# Mutating a minibinder against a Streptomyces stress protein

Target sequence: MRRNTTLATIALTALTLTGAAALPAHAAEQPAPAPAAASTPLSTPASSPAASEPDAAAAADKSVSVNVSMDQLGSGKAIADALRGIKTDNRGTFVQEAVDKAFKAAGSRHNVMLFNLSQNYHDQFQGTRVYANVQWGNIHYGLWIFESGQFTNQGDGGWINWGFVGWYERNGGHVKFNRSW

Starting binder sequence: EEEEEDEEELELEVEVEEEGIEFTFTKRKGKDVKKLSFRRYKDYDLEKILKILAEYLKAFLAQ

Predicted complex (target, then binder):
Amino acid sequence: MRRNTTLATIALTALTLTGAAALPAHAAEQPAPAPAAASTPLSTPASSPAASEPDAAAAADKSVSVNVSMDQLGSGKAIADALRGIKTDNRGTFVQEAVDKAFKAAGSRHNVMLFNLSQNYHDQFQGTRVYANVQWGNIHYGLWIFESGQFTNQGDGGWINWGFVGWYERNGGHVKFNRSW
Amino acid sequence: EEEEEDEEELELEVEVEEEGIEFTFTKRKGKDVKKLSFRRYKDYDLEKILKILAEYLKAFLAQ
């Protein structure tokens, strides 16, 4: 039952969980010029995710409402159910759990962005597969699940305003996403 | 940073920021480099961190 000569080498970087904020120098070296129009402008799918739902008024601060308006994966129900199951009064925790659960429910191979729609941004996503409006209390977020692209946060950079997971490199408010495959 | 071809190397990088921690798994195989990153917002419960690390590592290695 065995056969191969496969070698796998694992190098584990030491974890530092002290309160000192020591950033690795190589992580700060990203001279990526913003490629404005160099990317193909056919990034918009044929159908724009323009559906908007009337939002609920300020209900209980723990309520979660999810409206999936685009779903090319067949995962929309699972994503919505997972997000509706999040019980927290901490906004930053909600943002992180939402992207974690959306990532898993979508099959764990697509990039995920959750962004507070009250803030300015510029998105250049390619291969968007799922879009949903996600409301936590009276805060409205857009949820994108996509193959690659770029996102620039032009608003408040606090982690309560945006969350993301995937195959990316980030320089401040600019995030470049790659395909997992 | 020196490595032989035809080997896989797996690294975990941890960056601590004011609002939380960003984790990055890096897999290098020859010239091919893949990275998967995710964050934890101000919650440093070790059991939760280990659970989410395991989930993301599993997803990363399945690619």

The target is a stress protein from Streptomyces, possibly a single domain of it, and the binder has 63 residues. In the starting model, the binder's third strand pairs with the target backbone at Gly166, near the target's aromatic Trp159, Phe164, Trp167 and Tyr168. The binder's second helix lies against target Asp100 and Phe103, while binder Glu17 and Glu22 form salt bridges with target Arg170.

All structures and outcomes here come from computer prediction, and none has been measured. Each design is compared with its parent, the best design up to that point, and mutations always refer to the binder.

## Design 1: p.Glu9Ser/p.Arg39Trp

What happens with serine in the first strand and tryptophan in the third?

Result: The modelled interaction gets much weaker, and the parent stays. Binder Arg39 lies against target Trp159 and Phe164, whereas tryptophan keeps only Trp159. The binder shifts, and its Glu17 and Glu19 lose contacts around target Trp159. Position 9 is peripheral with either side chain, so p.Arg39Trp is the likelier cause, though it is not tested alone.

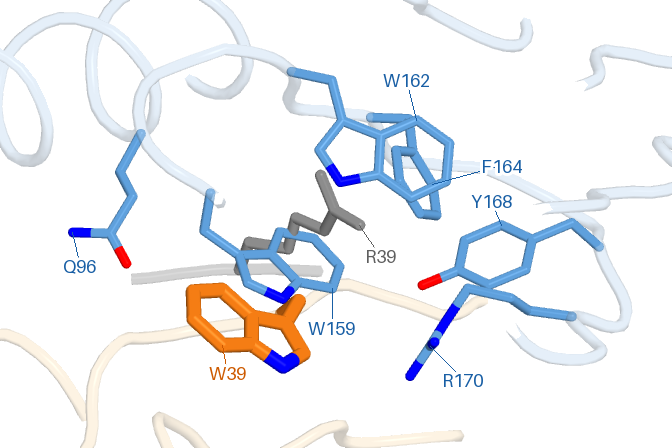
The p.Arg39Trp site near target Trp159, Phe164 and Arg170, with the old side chain gray, the new one orange and target residues blue. Only one of the repeated predictions is pictured each time, with dashes for its possible hydrogen bonds; the text goes by what most predictions agree on, which may be fewer bonds.

## Design 2: p.Lys35Asn/p.Ser37Tyr

How does the third strand respond to asparagine and tyrosine?

Result: A large predicted loss rules out the pair. Binder Tyr37 keeps serine's backbone hydrogen bond to target Gly166 and adds packing against Phe164, while position 35 still only skims the surface. However, the binder moves and its Glu17 loses the salt bridge to target Arg170, which may contribute to the loss.

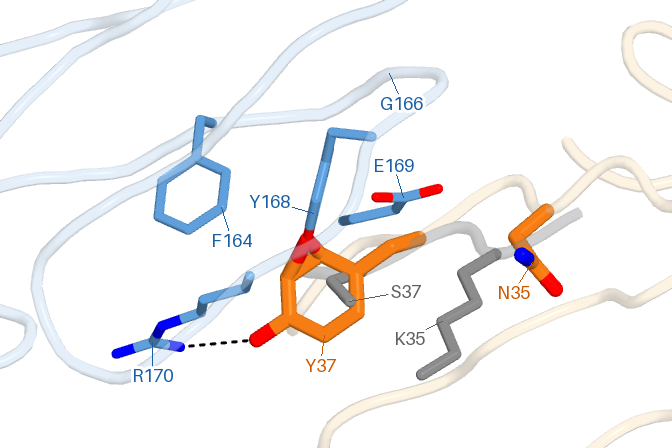
The p.Lys35Asn/p.Ser37Tyr sites beside target Phe164, Gly166, Tyr168 and Glu169.

## Design 3: p.Gly20Ile

What if a second-strand glycine becomes isoleucine?

Result: Predicted binding is sharply reduced, so glycine stays. Binder Gly20 sits at the fringe of target Trp159, and with isoleucine the binder cannot be placed reliably. This position may need glycine's small size or its backbone freedom.

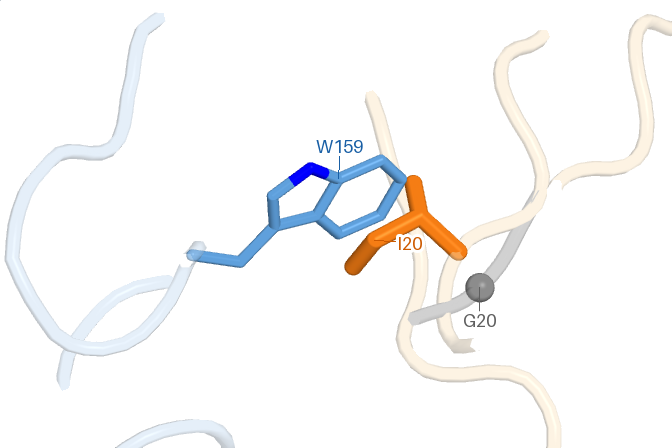
The p.Gly20Ile variant laid onto the parent's pose, next to target Trp159.

## Design 4: p.Tyr41Trp/p.Phe60Arg

What comes of a larger ring in the third strand and an arginine in the second helix?

Result: The predicted loss is large, and neither mutation is kept. In the parent, binder Tyr41 nestles among target Gly92, Gln96, Trp159 and Ile160, and binder Phe60 grazes target Trp167. Tryptophan might crowd the tyrosine's niche, but with no trustworthy model of the complex, either mutation could be responsible.

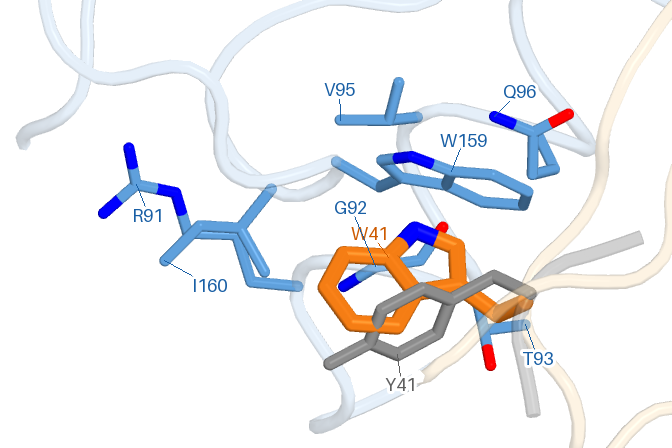
The p.Tyr41Trp mutation overlaid on the parent's pose, among target Gly92, Gln96, Trp159 and Ile160.

## Design 5: p.Glu17Trp/p.Ser37Phe

What do aromatic side chains do at positions 17 and 37?

Result: Predicted binding is essentially unchanged, and the parent is retained. Binder Trp17 keeps the contact with target Trp159 and reaches Thr5, while binder Phe37 adds packing against target Phe164. The salt bridges from binder positions 17 and 22 to target Arg170 disappear as the pose shifts. New packing may roughly offset the lost polar contacts.

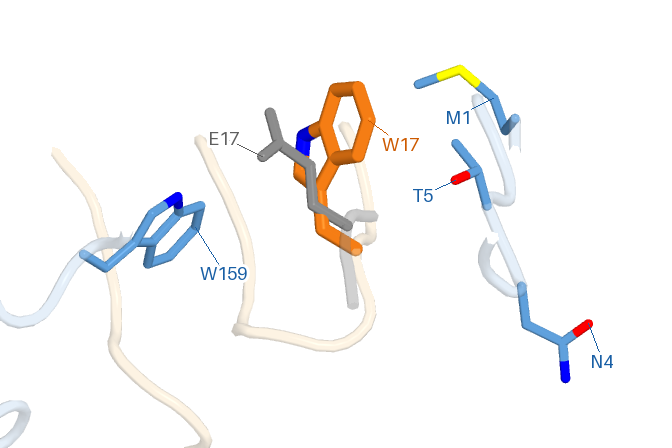
The p.Glu17Trp site with target Thr5 and Trp159, the parent laid onto the new pose.

## Design 6: p.Glu19Val/p.Tyr41Leu

How do aliphatic residues fare at loop position 19 and strand position 41?

Result: The modelled interaction gets weaker, so both are dropped. Binder Val19 still meets target Trp159 but lacks glutamate's hydrogen bond to that residue's backbone and its contact with target Gly158. Binder Leu41 no longer reaches target Ile160. New contacts in the shifted pose, including a hydrogen bond from Leu41's backbone to target Gln96, apparently do not compensate.

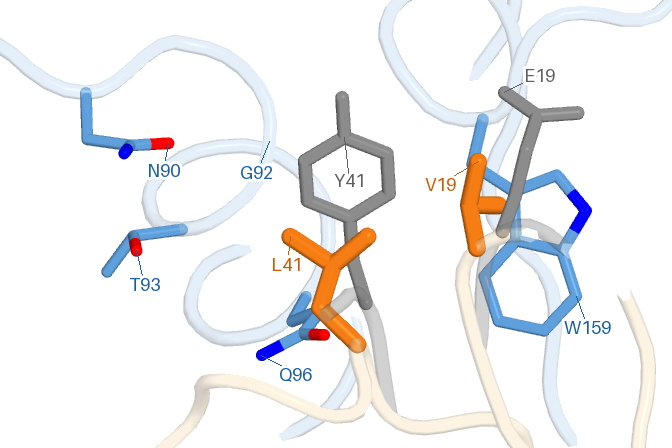
The p.Glu19Val/p.Tyr41Leu sites near target Gly92, Gln96 and Trp159, with the parent superimposed on the new pose.

## Design 7: p.Arg40Ala

What follows when a third-strand arginine is trimmed to alanine?

Result: Predicted binding is improved, and this design becomes the parent. Binder Arg40 makes only glancing contact with target Gln96, Asp100 and Trp159, and alanine merely brushes Trp159. The binder resettles: its Asp43 hydrogen bonds to target Asn90, its Tyr44 rests on target Thr93, and its Lys48 forms a salt bridge with target Glu97, although its Ala59 leaves target Phe103. Removing the long side chain plausibly lets this region approach the target's helix.

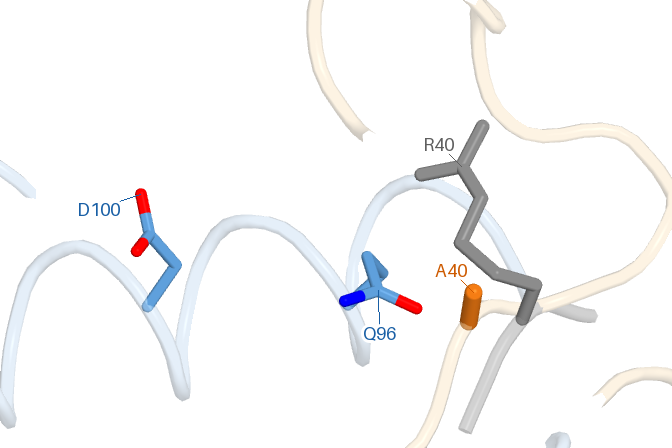
The p.Arg40Ala site facing target Gln96 and Asp100.

## Design 8: p.Lys34Tyr

What does tyrosine do in place of this third-strand lysine?

Result: It brings a predicted loss and is not kept. Binder Lys34 lightly contacts target Ser180 and Trp181. Tyrosine sits more fully against Ser180, but binder Gln63 loses a hydrogen bond to target Trp167. A flexible, charged side chain may suit this edge of the site better than a ring.

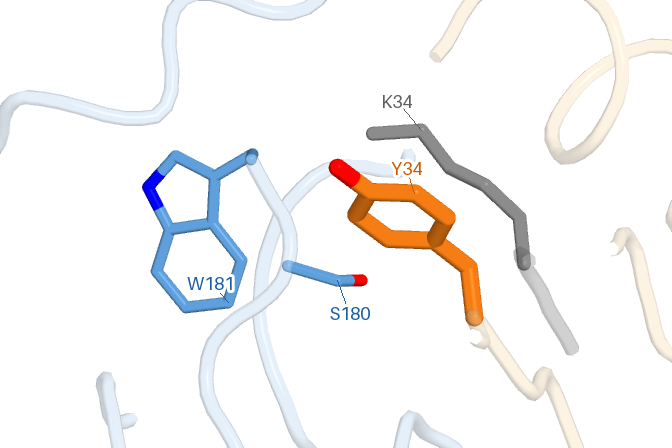
The p.Lys34Tyr site beside target Ser180 and Trp181.

## Design 9: p.Leu12Glu/p.Glu22Asn

What if the first strand takes on a negative charge and the second gives one up?

Result: The modelled interaction becomes far weaker, and the parent stands. There, binder Leu12 pairs backbone to backbone with target Ala11, and binder Glu22 engages target Tyr168 and Arg170. Neutral asparagine cannot form the salt bridge to that arginine, a possible cause, but the variant has no dependable pose and the mutations are not separated.

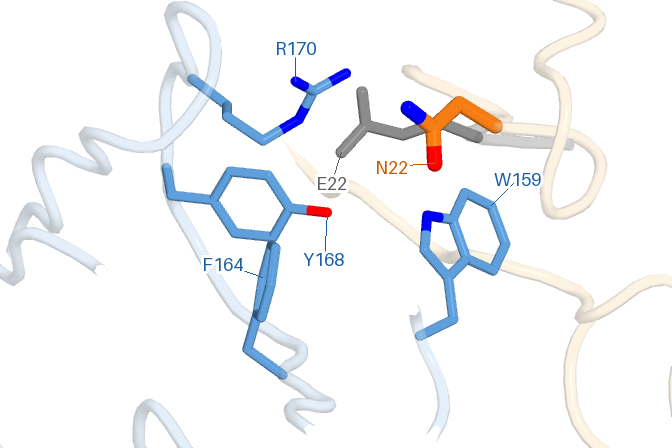
The p.Glu22Asn mutation placed on the parent's pose, near target Tyr168 and Arg170.

## Design 10: p.Arg39Glu

How does reversing the charge at position 39 affect the design?

Result: Predicted binding falls steeply, so arginine stays. Glutamate might seem a natural partner for nearby target Arg170, yet no reliable binding arrangement emerges. Binder Arg39 lies against target Trp159 and Phe164, and its long chain and flat, positive tip probably suit those rings better than a short acid does.

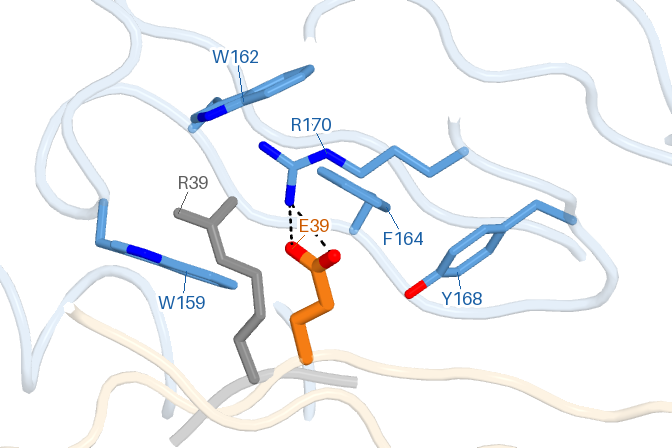
The p.Arg39Glu site among target Trp159, Phe164 and Arg170.

## Design 11: p.Leu12Pro/p.Arg39Lys

What about lysine at position 39, together with proline in the first strand?

Result: The pair gives a large predicted loss and is discarded. Proline lacks an amide hydrogen and could disrupt binder Leu12's backbone pairing with target Ala11. Lysine keeps the charge but offers no flat guanidinium group to target Trp159 and Phe164. The pose is too uncertain to favor either explanation.

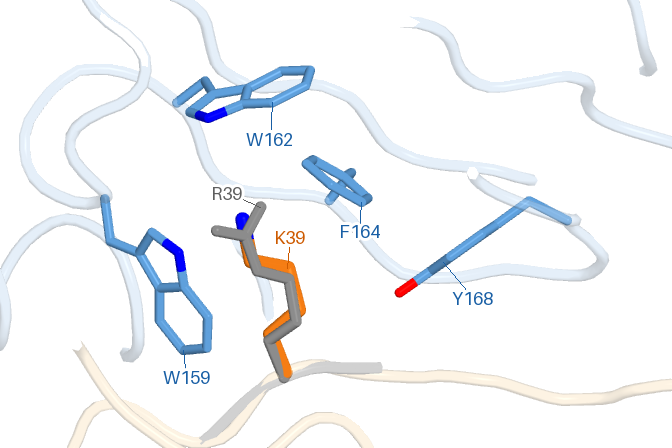
The p.Arg39Lys mutation laid onto the parent's pose, with target Trp159, Trp162, Phe164 and Tyr168.

## Design 12: p.Lys35Arg

Does it matter which positive residue occupies position 35 of the third strand?

Result: The modelled interaction stays about level, and lysine is retained. Arginine turns a faint contact with target Glu169 into a salt bridge, while the pose shifts and binder Gln63 loses its hydrogen bond to target Trp167. These changes may cancel.

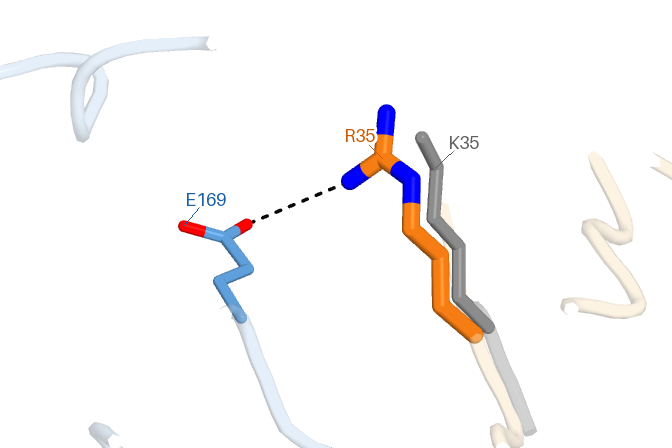
The p.Lys35Arg site next to target Glu169.

## Design 13: p.Ser37Gly/p.Phe60Val

What happens with smaller residues in the third strand and second helix?

Result: The modelled interaction gets stronger, and both mutations join p.Arg40Ala in the new parent. Binder Gly37 gives up serine's packing against target Tyr168 but keeps the backbone bond to Gly166. Binder Val60 loses phenylalanine's marginal contact with target Trp167. Meanwhile, binder Lys35 gains a backbone hydrogen bond with target Tyr168, and binder Ala59 returns to target Phe103. The strand and helix may seat more closely, though neither mutation can be credited alone.

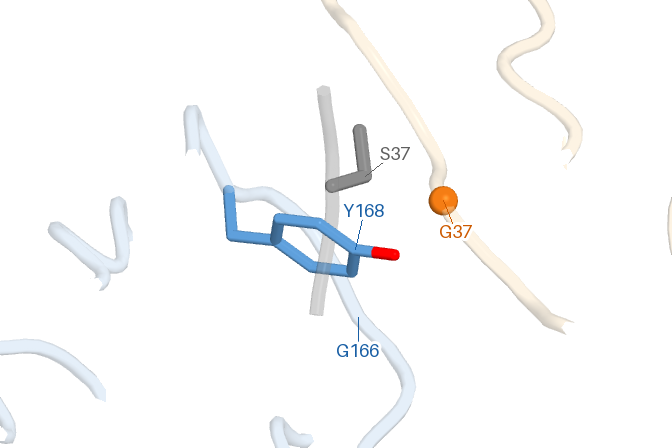
The p.Ser37Gly site alongside target Gly166 and Tyr168.

## Design 14: p.Glu17Asp/p.Leu57Gly

How does the design respond to a shorter acid in the first strand and glycine in the second helix?

Result: Predicted binding is reduced, and neither is carried forward. Binder Asp17 still meets target Trp159 but lacks glutamate's salt bridge to Arg170, and binder Lys35 loses its backbone bond with target Tyr168. Position 57 has no lasting target contact in either design, so glycine would act indirectly, perhaps by loosening the helix.

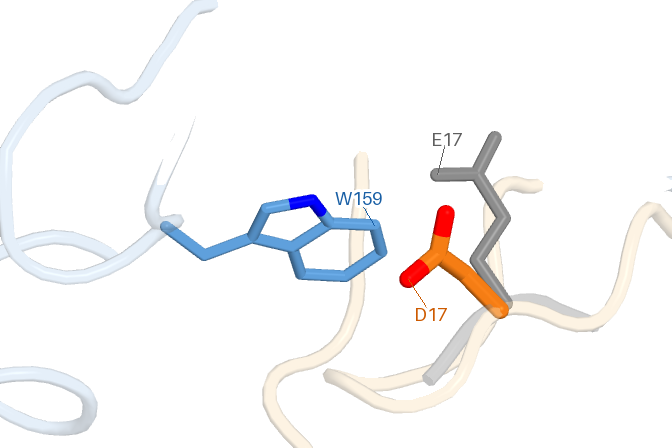
The p.Glu17Asp site by target Trp159, with the parent fitted onto the new pose.

## Design 15: p.Glu9Ala/p.Leu12Lys

What do alanine and lysine do in the first strand?

Result: A large predicted loss leaves the parent in place. Position 9 makes no consistent target contact, and position 12 only skirts target Ile10 and its neighbors, before and after. Binder Leu36 and Ala59 both slip off target Phe103, but contacts at the mutated positions do not explain the outcome.

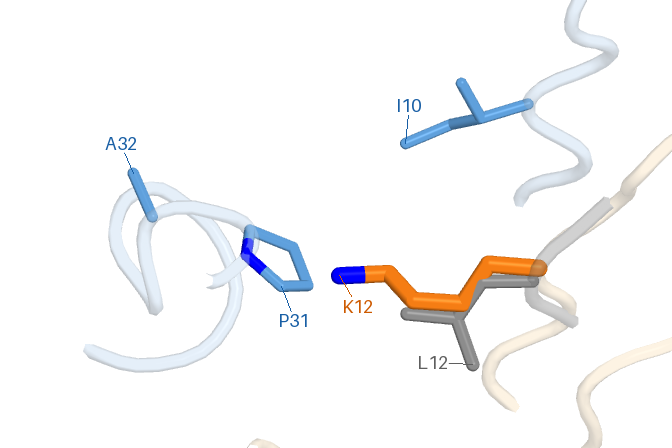
The p.Leu12Lys site with target Ile10, Pro31 and Ala32, the parent overlaid on the new pose.

## Design 16: p.Glu11Ile/p.Gln63Ser

What comes of isoleucine in the first strand and serine at the C-terminus?

Result: Predicted binding is about the same, so the parent continues. Binder Ile11 firms up a slight contact with target Thr9. Binder Ser63 keeps glutamine's packing against target Trp167, adds a hydrogen bond to it and touches target Ser180. Binder Leu36 loses target Phe103, which may offset these additions.

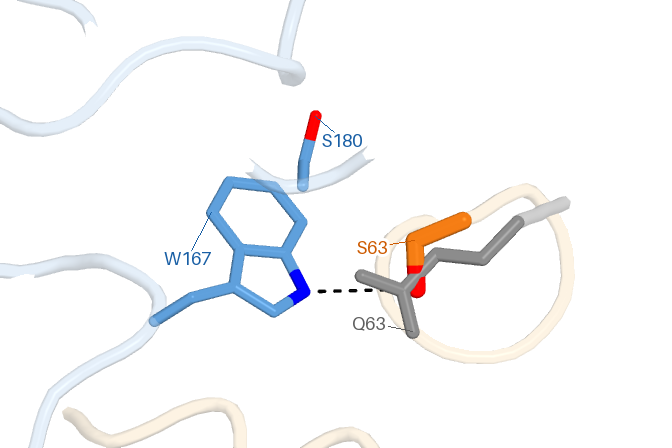
The p.Gln63Ser site near target Trp167 and Ser180, with the parent laid onto the new pose.

## Design 17: p.Lys34Ile/p.Gly37Tyr

How do isoleucine and tyrosine fare in the third strand?

Result: The modelled interaction is much weaker, and the pair is dropped. In the parent, binder Lys34 hydrogen bonds to the backbone of target Ser180, and binder Gly37 pairs with target Gly166. Isoleucine's side chain cannot make lysine's bond, and tyrosine may disturb the strand's fit, but there is no reliable pose to confirm either idea.

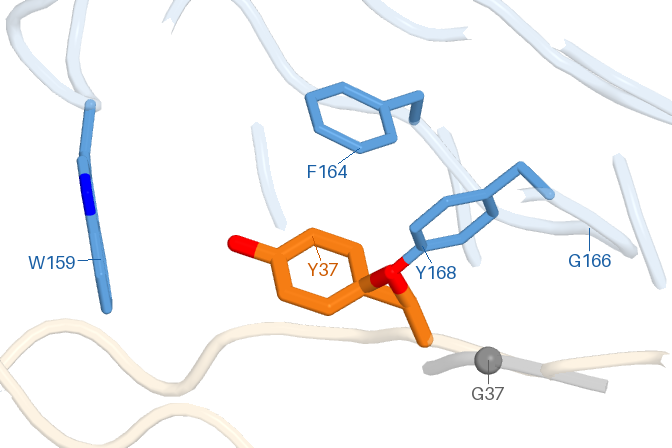
The p.Gly37Tyr site with target Trp159, Phe164, Gly166 and Tyr168.

## Design 18: p.Glu15Met/p.Gly20Arg

What if methionine enters the first strand and arginine the second?

Result: Predicted binding is greatly reduced, and neither is adopted. Methionine cannot reproduce binder Glu15's salt bridge to target Arg170, and arginine replaces the glycine beside target Trp159. The binder's placement becomes uncertain, as with p.Gly20Ile, so losing that glycine may be sufficient.

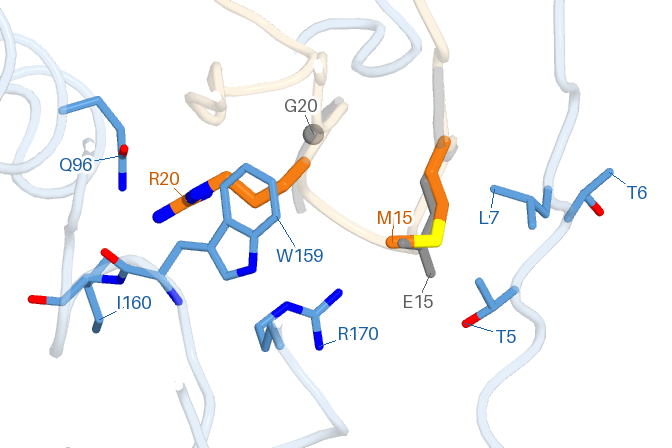
The p.Glu15Met/p.Gly20Arg variant set on the parent's pose, near target Trp159, Ile160 and Arg170.

## The final design

The best design overall is design 13, which carries p.Ser37Gly/p.Arg40Ala/p.Phe60Val. Its predicted binding is much stronger than that of the starting binder, and its interface is modelled with confidence.

Final binder sequence: EEEEEDEEELELEVEVEEEGIEFTFTKRKGKDVKKLGFRAYKDYDLEKILKILAEYLKAVLAQ

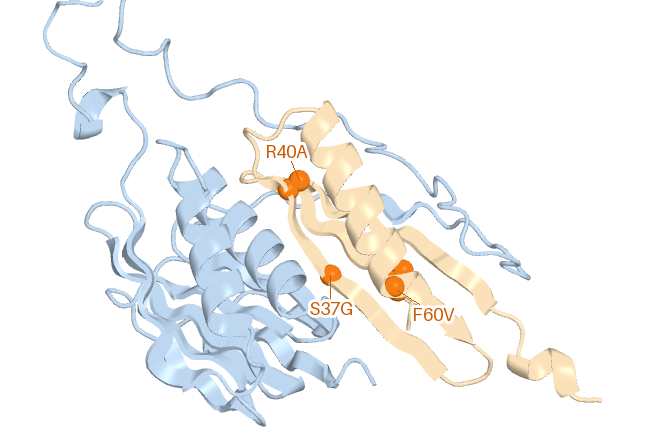
The whole final complex, with the target pale blue, the binder pale orange and the p.Ser37Gly/p.Arg40Ala/p.Phe60Val changes as orange spheres.

## What does this target want from a binder?

The predictions favor a strand that pairs with target Gly166 and Tyr168 through the backbone of binder positions 37 and 35. Along it, the binder's hydrophobic Leu36 covers target Phe103 and Trp167, its Arg39 lies against target Trp159 and Phe164, and its Tyr41 fits by target Gly92 and Gln96. Lysine is favored at position 34, facing target Ser180.

Around that strand, binder glutamates 15, 17 and 22 meet target Arg170, and binder Glu19 bonds to the backbone of target Trp159. Binder Asp43, Tyr44, Lys48 and Tyr56 supply polar contacts from target Asn90 to Asp100. Small residues are favored too: glycine at binder position 20, alanine at 40, and glycine at 37 together with valine at 60.

The predictions argue against replacing binder Gly20 or Arg39. They also disfavor charged residues or proline at position 12 and tyrosine at 37, though these appear only in paired mutations, and phenylalanine at 37 is tolerated in one pairing. An extra local contact does not ensure a predicted gain: the gains here come with smaller side chains and new contacts elsewhere in the interface.